# Reshaping a nanobody against a Flammeovirga lipoprotein

An isoleucine projected from a β-sheet on the target, a lipoprotein from Flammeovirga, offering a hydrophobic foothold among charged and polar neighbours. The binder facing it was a 123-residue nanobody. Every complex described here was modelled, and every binding outcome was predicted from those models rather than measured.

Target sequence: MNCRFLFYTLLSLITISLFTTCSDDEHQMVFEKIITSEPTLVENGEIIQFVDSTVLKLNIEEEKVFGEFDWNTSNTERISGKLIGTIHDNVIKAICSYEQGGSLIREEKVIKLGKNFAHFRIGGKMKLQDGVYLYSSNDENVEYGAKIPRKF

Starting nanobody: QVQLQESGGGLVQAGGSLRLSCTASGRTDGIFVMGWFRQAPGKDREFVAAIDWLTDITDNAGSVKGRFTISRDNAKNTVYLQMNSLKPEDTAVYYCAAEKVEPGDDLNIVRYWGQGTQVTVSS

Here is the predicted structure of the unmutated complex.
């Protein structure tokens, strides 16, 4: 939501009206990390270069979180998912829905926000509950992965 | 806090079609999946179809694949179940269901149910 404040004064009655216009793009946080390998010449004459990328887009309104996650690595199927969840004390807990191997996957993502970065919980045991993979416990051995710098 | 309202049930001849609708109202922010279950007399409630509100990916039970299609209208918080080539064994009360993320320290998922709508398929 892009927000713009519009003020109007009616001279005859001295009234002040506040109009707010909002756009989601102005309040979206974007975190991005791109890792590029050295170019390599392979036997068929092609030059290959591996690019690993992570893009996380978050819109936070009060305690509500909506987002998009794109994770593309050379060794795994690309994940392109949508997030819905909540934030408490700079920790986001959300359901990420995405397609993998032709199947819909719903799993919990835990994201810790720092000053100018975000990073995801890694590891931890998960169990399937009502079509959603959830972490079994949130109070022991929580590890976080690589920091993803904020771009916007 | 979420109310689900079904409509479109009724009596239909075998081989006919019906379209069910379900509209979510109230505090609908946080809903991530909506779908349909059904319960025939003397049987357990069973899954029919669902649509993921984040990705629009759908899933259908094997017994209705190719005959039933679930869809949604983003502007109206509404899901539809198009039921074609109906059989007497499709006779049941059809329930709309939604799952929603509720606020909390942990990820809190709550399921809401509609009141059900009767579908009767006569031979």
């Amino acid at each position: 939501m892009n927000c713009r404040f519009l003020f109007y004064t009616l001279l005859s009655l001295i009234t002040i009206s506040l109009f707010t216009t909002c756009s989601d793009d102005e309040h979206q946080m974007v975190f991005e990390k791109i890792i590029t390998s050295e170019p390599t010449l392979v036997e068929n004459g092609e030059i290959i270069q591996f690019v690993d990328s992570t893009v996380l887009k978050l819109n936070i309104e009060e305690e509500k979180v909506f987002g998009e996650f794109d994770w593309n690595t050379s060794n795994t199927e690309r994940i392109s998912g949508k997030l819905i969840g909540t934030i408490h004390d700079n920790v986001i807990k959300a359901i990420c829905s995405y397609e993998q191997g032709g199947s819909l996957i719903r799993e919990e993502k835990v994201i810790k926000l720092g000053k100018n970065f975000a990073h995801f919980r890694i590891g931890g045991k998960m169990k399937l509950q009502d079509g959603v993979y959830l972490y079994s416990s949130n109070d022991e051995n929580v590890e976080y992965g690589a920091k993803i710098p904020r771009k916007f | 806090q979420v109310q689900l309202q079904e409509s479109g049930g009724g009596l239909v001849q075998a081989g006919g079609s019906l379209r069910l609708s379900c509209t979510a109202s109230g505090r609908t922010d946080g809903i991530f999946v909506m779908g349909w279950f059904r319960q025939a007399p003397g049987k357990d409630r069973e899954f029919v179809a669902a649509i993921d509100w984040l990705t629009d990916i759908t899933d259908n039970a094997g017994s209705v694949k190719g005959r039933f299609t679930i869809s949604r209208d983003n502007a109206k918080n509404t899901v539809y179940l198009q039921m074609n080539s109906l059989k007497p064994e499709d006779t049941a009360v059809y329930y709309c269901a939604a799952e929603k993320v509720e606020p909390g320290d942990d990820l809190n998922i709550v399921r809401y149910w509609g009141q059900g709508t009767q579908v009767t398929v006569s031979s």

Residues were numbered sequentially along each chain, without an antibody scheme. That isoleucine, target Ile95, lay against binder Phe32 from CDR1 and Val101, Leu107 and Ile109 from CDR3. Nearby, Asp52 in the binder's CDR2 hydrogen-bonded to target Ser97 and formed a salt bridge with target Arg106. Each design was made from, and compared with, the best so far, called the working design.

## T55S

The CDR2 mutation T55S ranked lower than the starting design. Binder Thr55 had rested against target Ser97, whereas serine only grazed target Leu104. Serine keeps threonine's hydroxyl but lacks its methyl group, so the branched shape probably supplied useful packing.

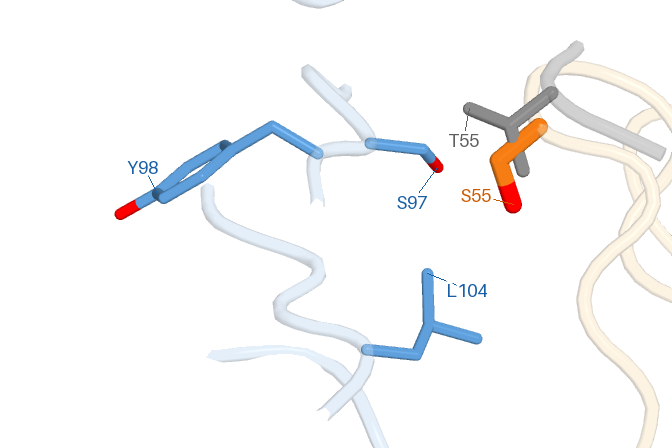
T55S near target Ser97, Tyr98 and Leu104, with the old side chain gray, the new one orange and target residues blue. Dashes in these pictures mark polar contacts in a single prediction; the text follows the consensus of the predictions, so the two can differ.

## V33L/D106S

V33L/D106S scored about level with the working design, which stayed unchanged. In CDR1, binder Leu33 leaned on target Arg106 as valine had. In CDR3, Ser106 gave up aspartate's salt bridge to target Lys93. Either that bridge contributed little or the larger leucine offset its loss.

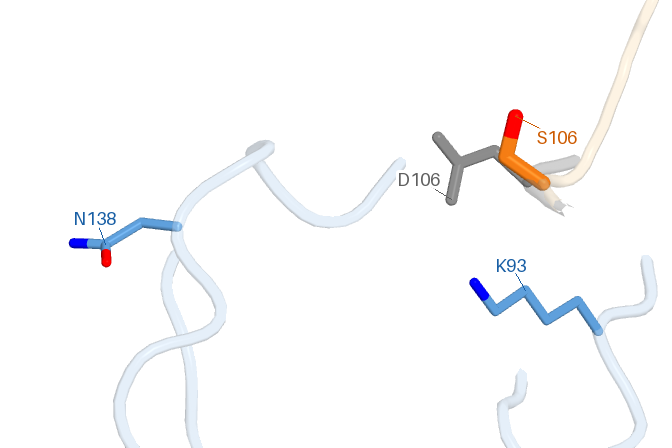
D106S beside target Lys93 and Asn138.

## T55E

With T55E, the modelled interaction became much weaker. No reliable pose emerged, so the new contacts were unknown. A long, charged glutamate was plausibly hard to accommodate where the compact threonine had met target Ser97.

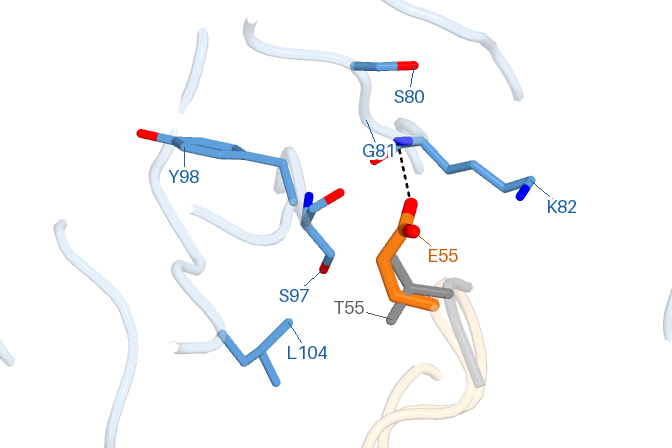
T55E with target residues including Lys82, Ser97 and Leu104.

## F32L/L54W/I57N

F32L/L54W/I57N underperformed badly in silico and could not be placed with confidence. Binder Phe32 had touched target Ile95, Arg106 and Val132, while binder Leu54 and Ile57 had covered patches around target Ile84 and Leu104, respectively. The lost ring, added bulk or new polarity could each have been responsible.

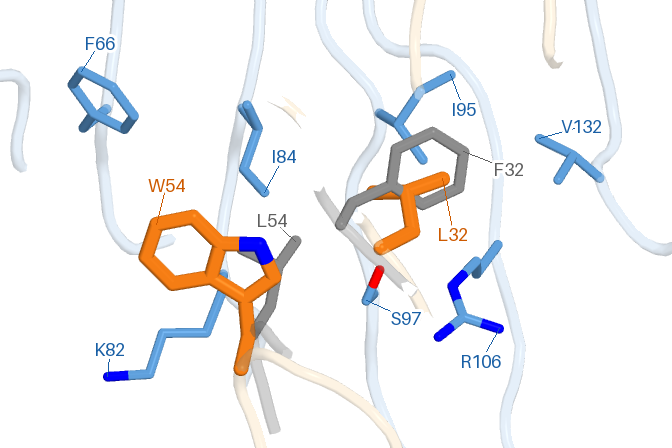
L54W and F32L among target residues including Ile84, Ile95 and Arg106.

## I57L/D105K

I57L/D105K ranked higher and became the working design. Binder Leu57 preserved the packing against target Glu99 and Leu104. In CDR3, Asp105 had made a hydrogen bond to target His88 and a backbone hydrogen bond with target Lys93; lysine instead lay against His88, as its long aliphatic stem allows. Elsewhere, binder Arg111 gained contact with target Asp130, and binder Pro103 left target Glu63. Neither mutation could be credited alone.

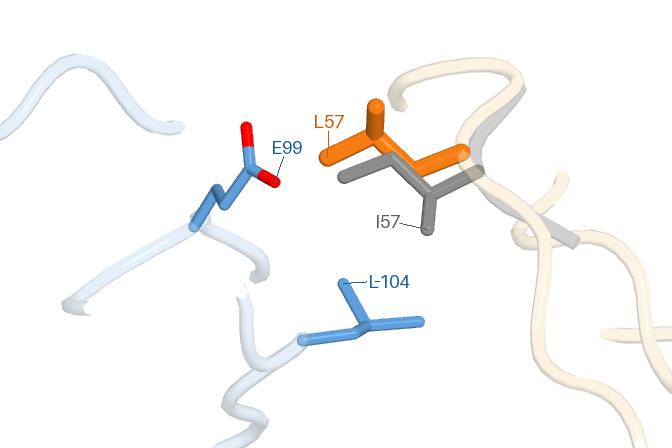
I57L next to target Glu99 and Leu104.

## T55P/R111L

By the score, T55P/R111L was far inferior. Neither new residue kept a steady contact, ending their predecessors' packing on target Ser97 and Asp130. Binder Phe32 also left target Arg106, and binder Gly104 lost a backbone hydrogen bond to target His88. Proline may have distorted CDR2, although its effect was not isolated.

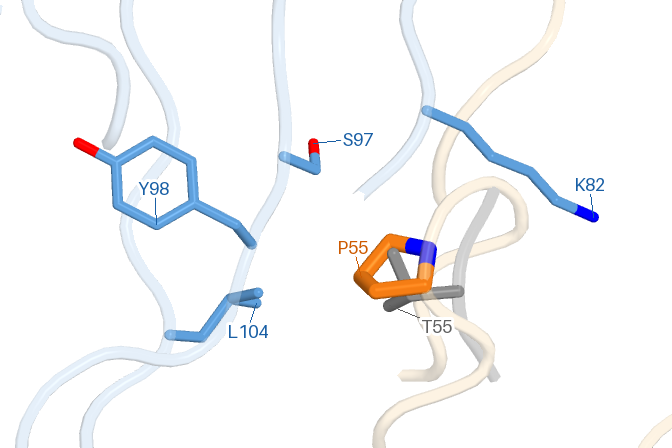
T55P near target Lys82, Ser97, Tyr98 and Leu104.

## L54Y/L57G/L107V

L54Y/L57G/L107V ranked far lower and yielded no trustworthy pose. All the replaced leucines had packed against the target, with binder Leu107 spanning target Lys93, Ala94, Ile95 and Glu108. Tyrosine might have crowded its site, while glycine and valine might have left gaps.

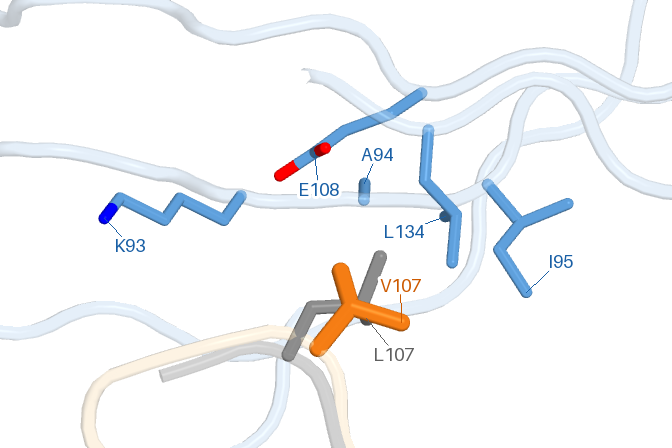
L107V with target Lys93, Ala94, Ile95, Glu108 and Leu134.

## V110I

The CDR3 mutation V110I strengthened the modelled interaction and was carried forward. Neither valine nor isoleucine touched the target consistently, so direct contacts did not explain the gain. Binder Pro103 picked up target Lys64 while binder Gly104 lost its bond to target His88, suggesting an adjustment of the loop.

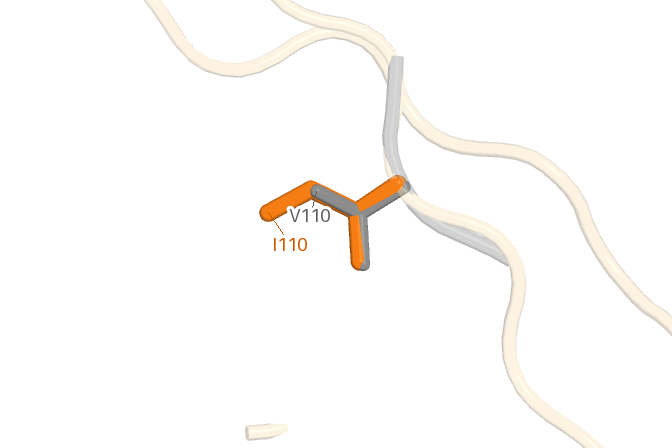
V110I, with no target residue close enough to be drawn.

## T55S on the updated working design

In this background, T55S underperformed in silico again. Serine only brushed target Ser97 and Leu104, and binder Phe32 and Ile109 lost contact with target Val132 and Leu134, respectively. The repeated result supported a role for threonine's methyl group.

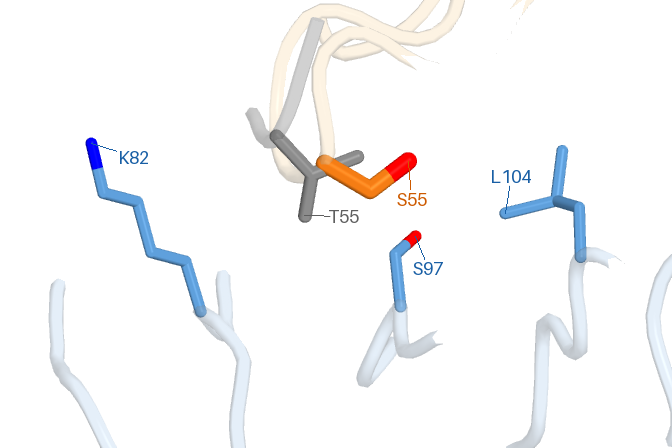
T55S beside target Lys82, Ser97 and Leu104.

## P103I

P103I weakened the modelled interaction. The CDR3 proline had rested on target Lys64, but isoleucine found no lasting partner. The pose shifted, and binder Leu54 lost target Leu83. Isoleucine branches close to the backbone, a shape that may have suited this spot poorly.

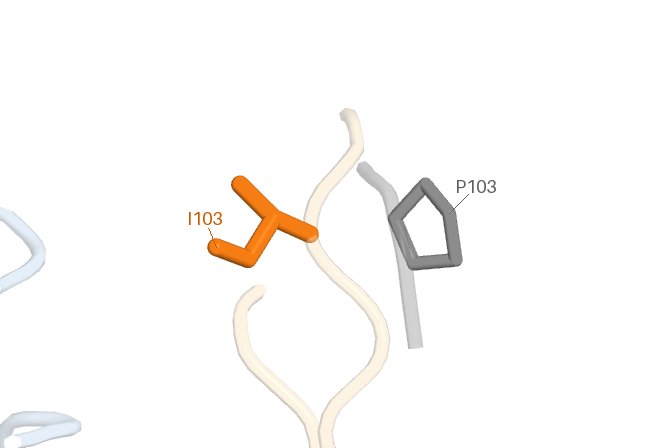
P103I, with the old binder laid onto the new pose and no target residue near enough to draw.

## L107E/I109F

L107E/I109F fell far below the working design in rank, with no dependable pose. Binder Leu107 and Ile109 had both covered target Ile95, and Ile109 had also reached target Val132 and Leu134. Glutamate would bring charge to this hydrophobic patch, close to target Glu108, and phenylalanine may have been too bulky.

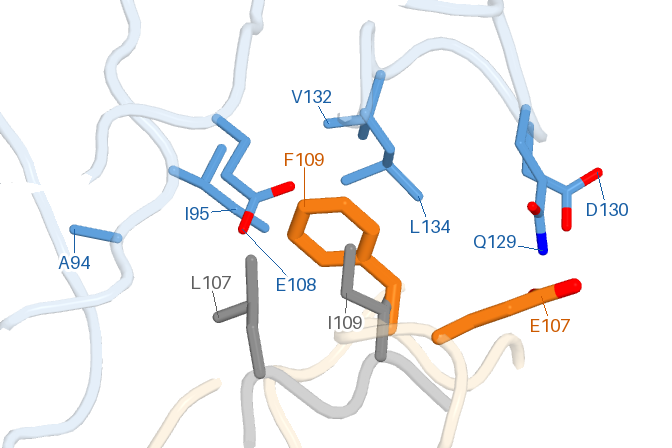
L107E/I109F laid onto the earlier design's pose, near target Ile95, Glu108, Val132 and Leu134.

## G104R

G104R made the modelled interaction far weaker and left the pose uncertain. Binder Gly104 had formed a backbone hydrogen bond with target Thr86. Glycine permits close approaches and unusual backbone angles, either of which arginine could have prevented.

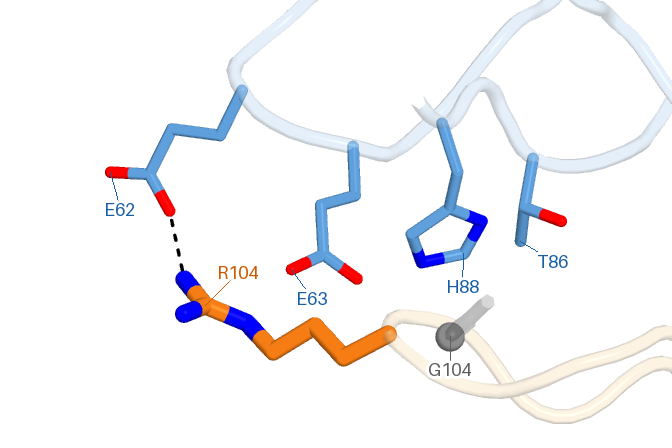
G104R near target Glu62, Glu63, Thr86 and His88.

## L107N

On its own, L107N was greatly inferior by the score, and no convincing complex emerged. Asparagine is not much smaller than leucine but is polar. This pointed to a need for hydrophobic packing against target Ala94, Ile95 and the stems of target Lys93 and Glu108.

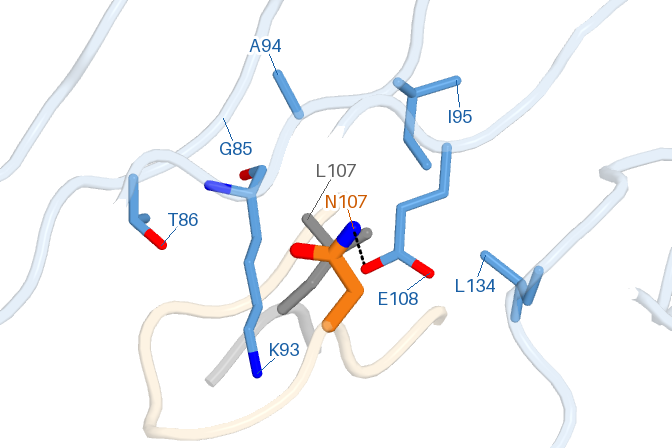
L107N among target residues including Lys93, Ala94, Ile95 and Glu108.

## V101Y/L107V

V101Y/L107V underperformed by a wide margin in silico, without a reliable pose. Binder Val101 had sat against target Gly85, where a tyrosine ring may not have fitted. Shortening binder Leu107 could also have loosened its packing around target Ile95.

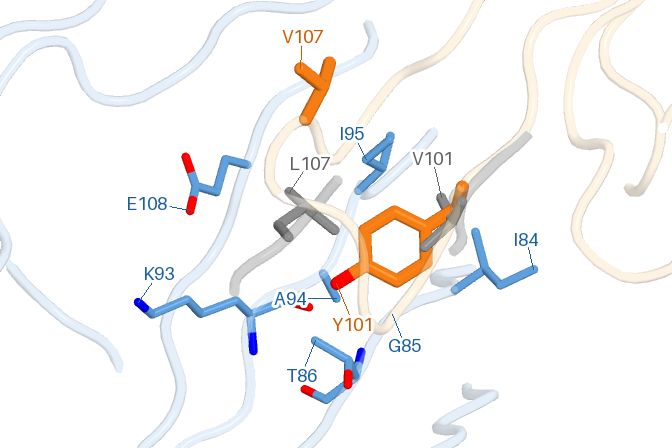
V101Y/L107V laid onto the earlier design's pose, near target Gly85, Lys93 and Ile95.

## G30T/P103L/R111I

G30T/P103L/R111I outperformed the working design in silico and replaced it. In CDR1, Gly30 had scarcely reached target Ile84, whereas threonine packed against it and target Lys64. Binder Leu103 kept proline's contact with Lys64 and added target Glu63 and Thr86, perhaps because leucine branches farther out than isoleucine. Binder Ile111 still touched target Asp130, without the salt bridge arginine had by then formed. Broader packing may have outweighed that loss, but the individual contributions remained unknown.

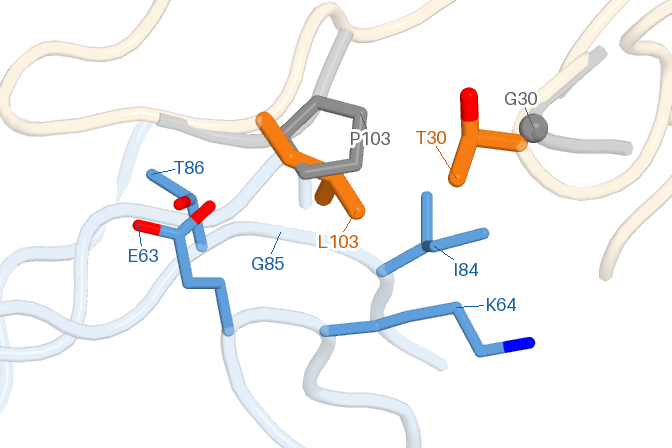
P103L and G30T with target Glu63, Lys64, Ile84, Gly85 and Thr86.

## L54Y/E99H/L107Y

The modelled interaction weakened sharply with L54Y/E99H/L107Y, and the pose was unresolved. Binder Glu99 had sat near the like-charged target Asp130, so histidine might have eased repulsion. Any such benefit could have been overwhelmed by placing tyrosines where leucines had fitted around target Ile84 and Ile95.

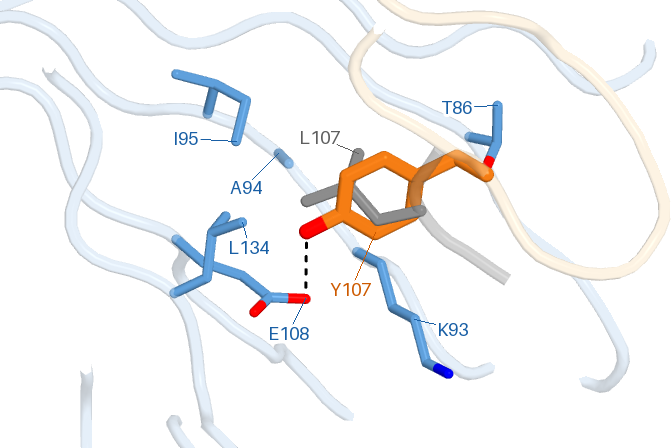
L107Y near target residues including Lys93, Ile95 and Glu108.

## L57H/L103N

L57H/L103N ranked lower. Binder His57 retained leucine's packing and added a hydrogen bond to target Glu99, but binder Asn103 only skimmed target Glu63, Lys64 and Thr86. Elsewhere, binder Asp29, Thr55 and Val101 gained packing, while Leu54 lost target Leu83. The lost packing may have cost more than the new contacts returned.

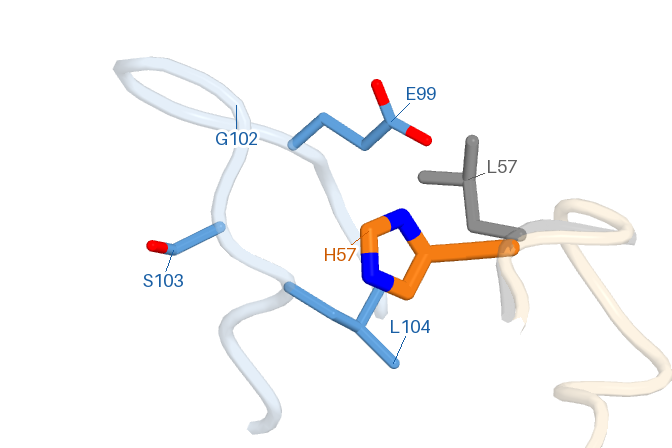
L57H beside target Glu99, Gly102, Ser103 and Leu104.

## The resulting nanobody

The best design carried G30T/I57L/P103L/D105K/V110I/R111I. It ranked far higher than the start, and its interface was predicted with confidence.

Final sequence: QVQLQESGGGLVQAGGSLRLSCTASGRTDTIFVMGWFRQAPGKDREFVAAIDWLTDLTDNAGSVKGRFTISRDNAKNTVYLQMNSLKPEDTAVYYCAAEKVELGKDLNIIIYWGQGTQVTVSS

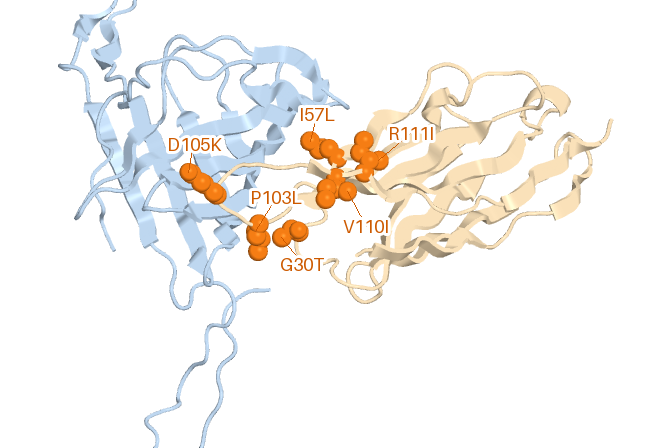
The whole final complex, with the target pale blue, the binder pale orange and side chains that differ from the start as orange spheres.

## What this target wants from a binder

The predictions favored hydrophobic cover over target Ile95, supplied by binder Phe32, Leu107 and Ile109. The evidence was clearest for Leu107: every design replacing it fared far worse, though only asparagine was tested alone. In CDR2, they favored Thr55 against target Ser97, flanked by aliphatic side chains at binder positions 54 and 57. The salt bridges from binder Asp29 and Asp52 to target Lys64 and Arg106 persisted but were never tested.

Around target Lys64 and Thr86, the favored binder kept Gly104 and paired Thr30 with Leu103. Those last two, like Leu57, Lys105 and Ile111, were supported only in combination, whereas Ile110 helped alone without steady target contact.

The predictions argued against serine, glutamate or proline at binder position 55, isoleucine at 103, arginine at 104 and polar residues at 107. Designs placing aromatic rings at 54, 101, 107 or 109 also ranked far lower, always alongside other mutations. Overall, the models favored closely fitted aliphatic packing and tolerated the loss of several polar contacts.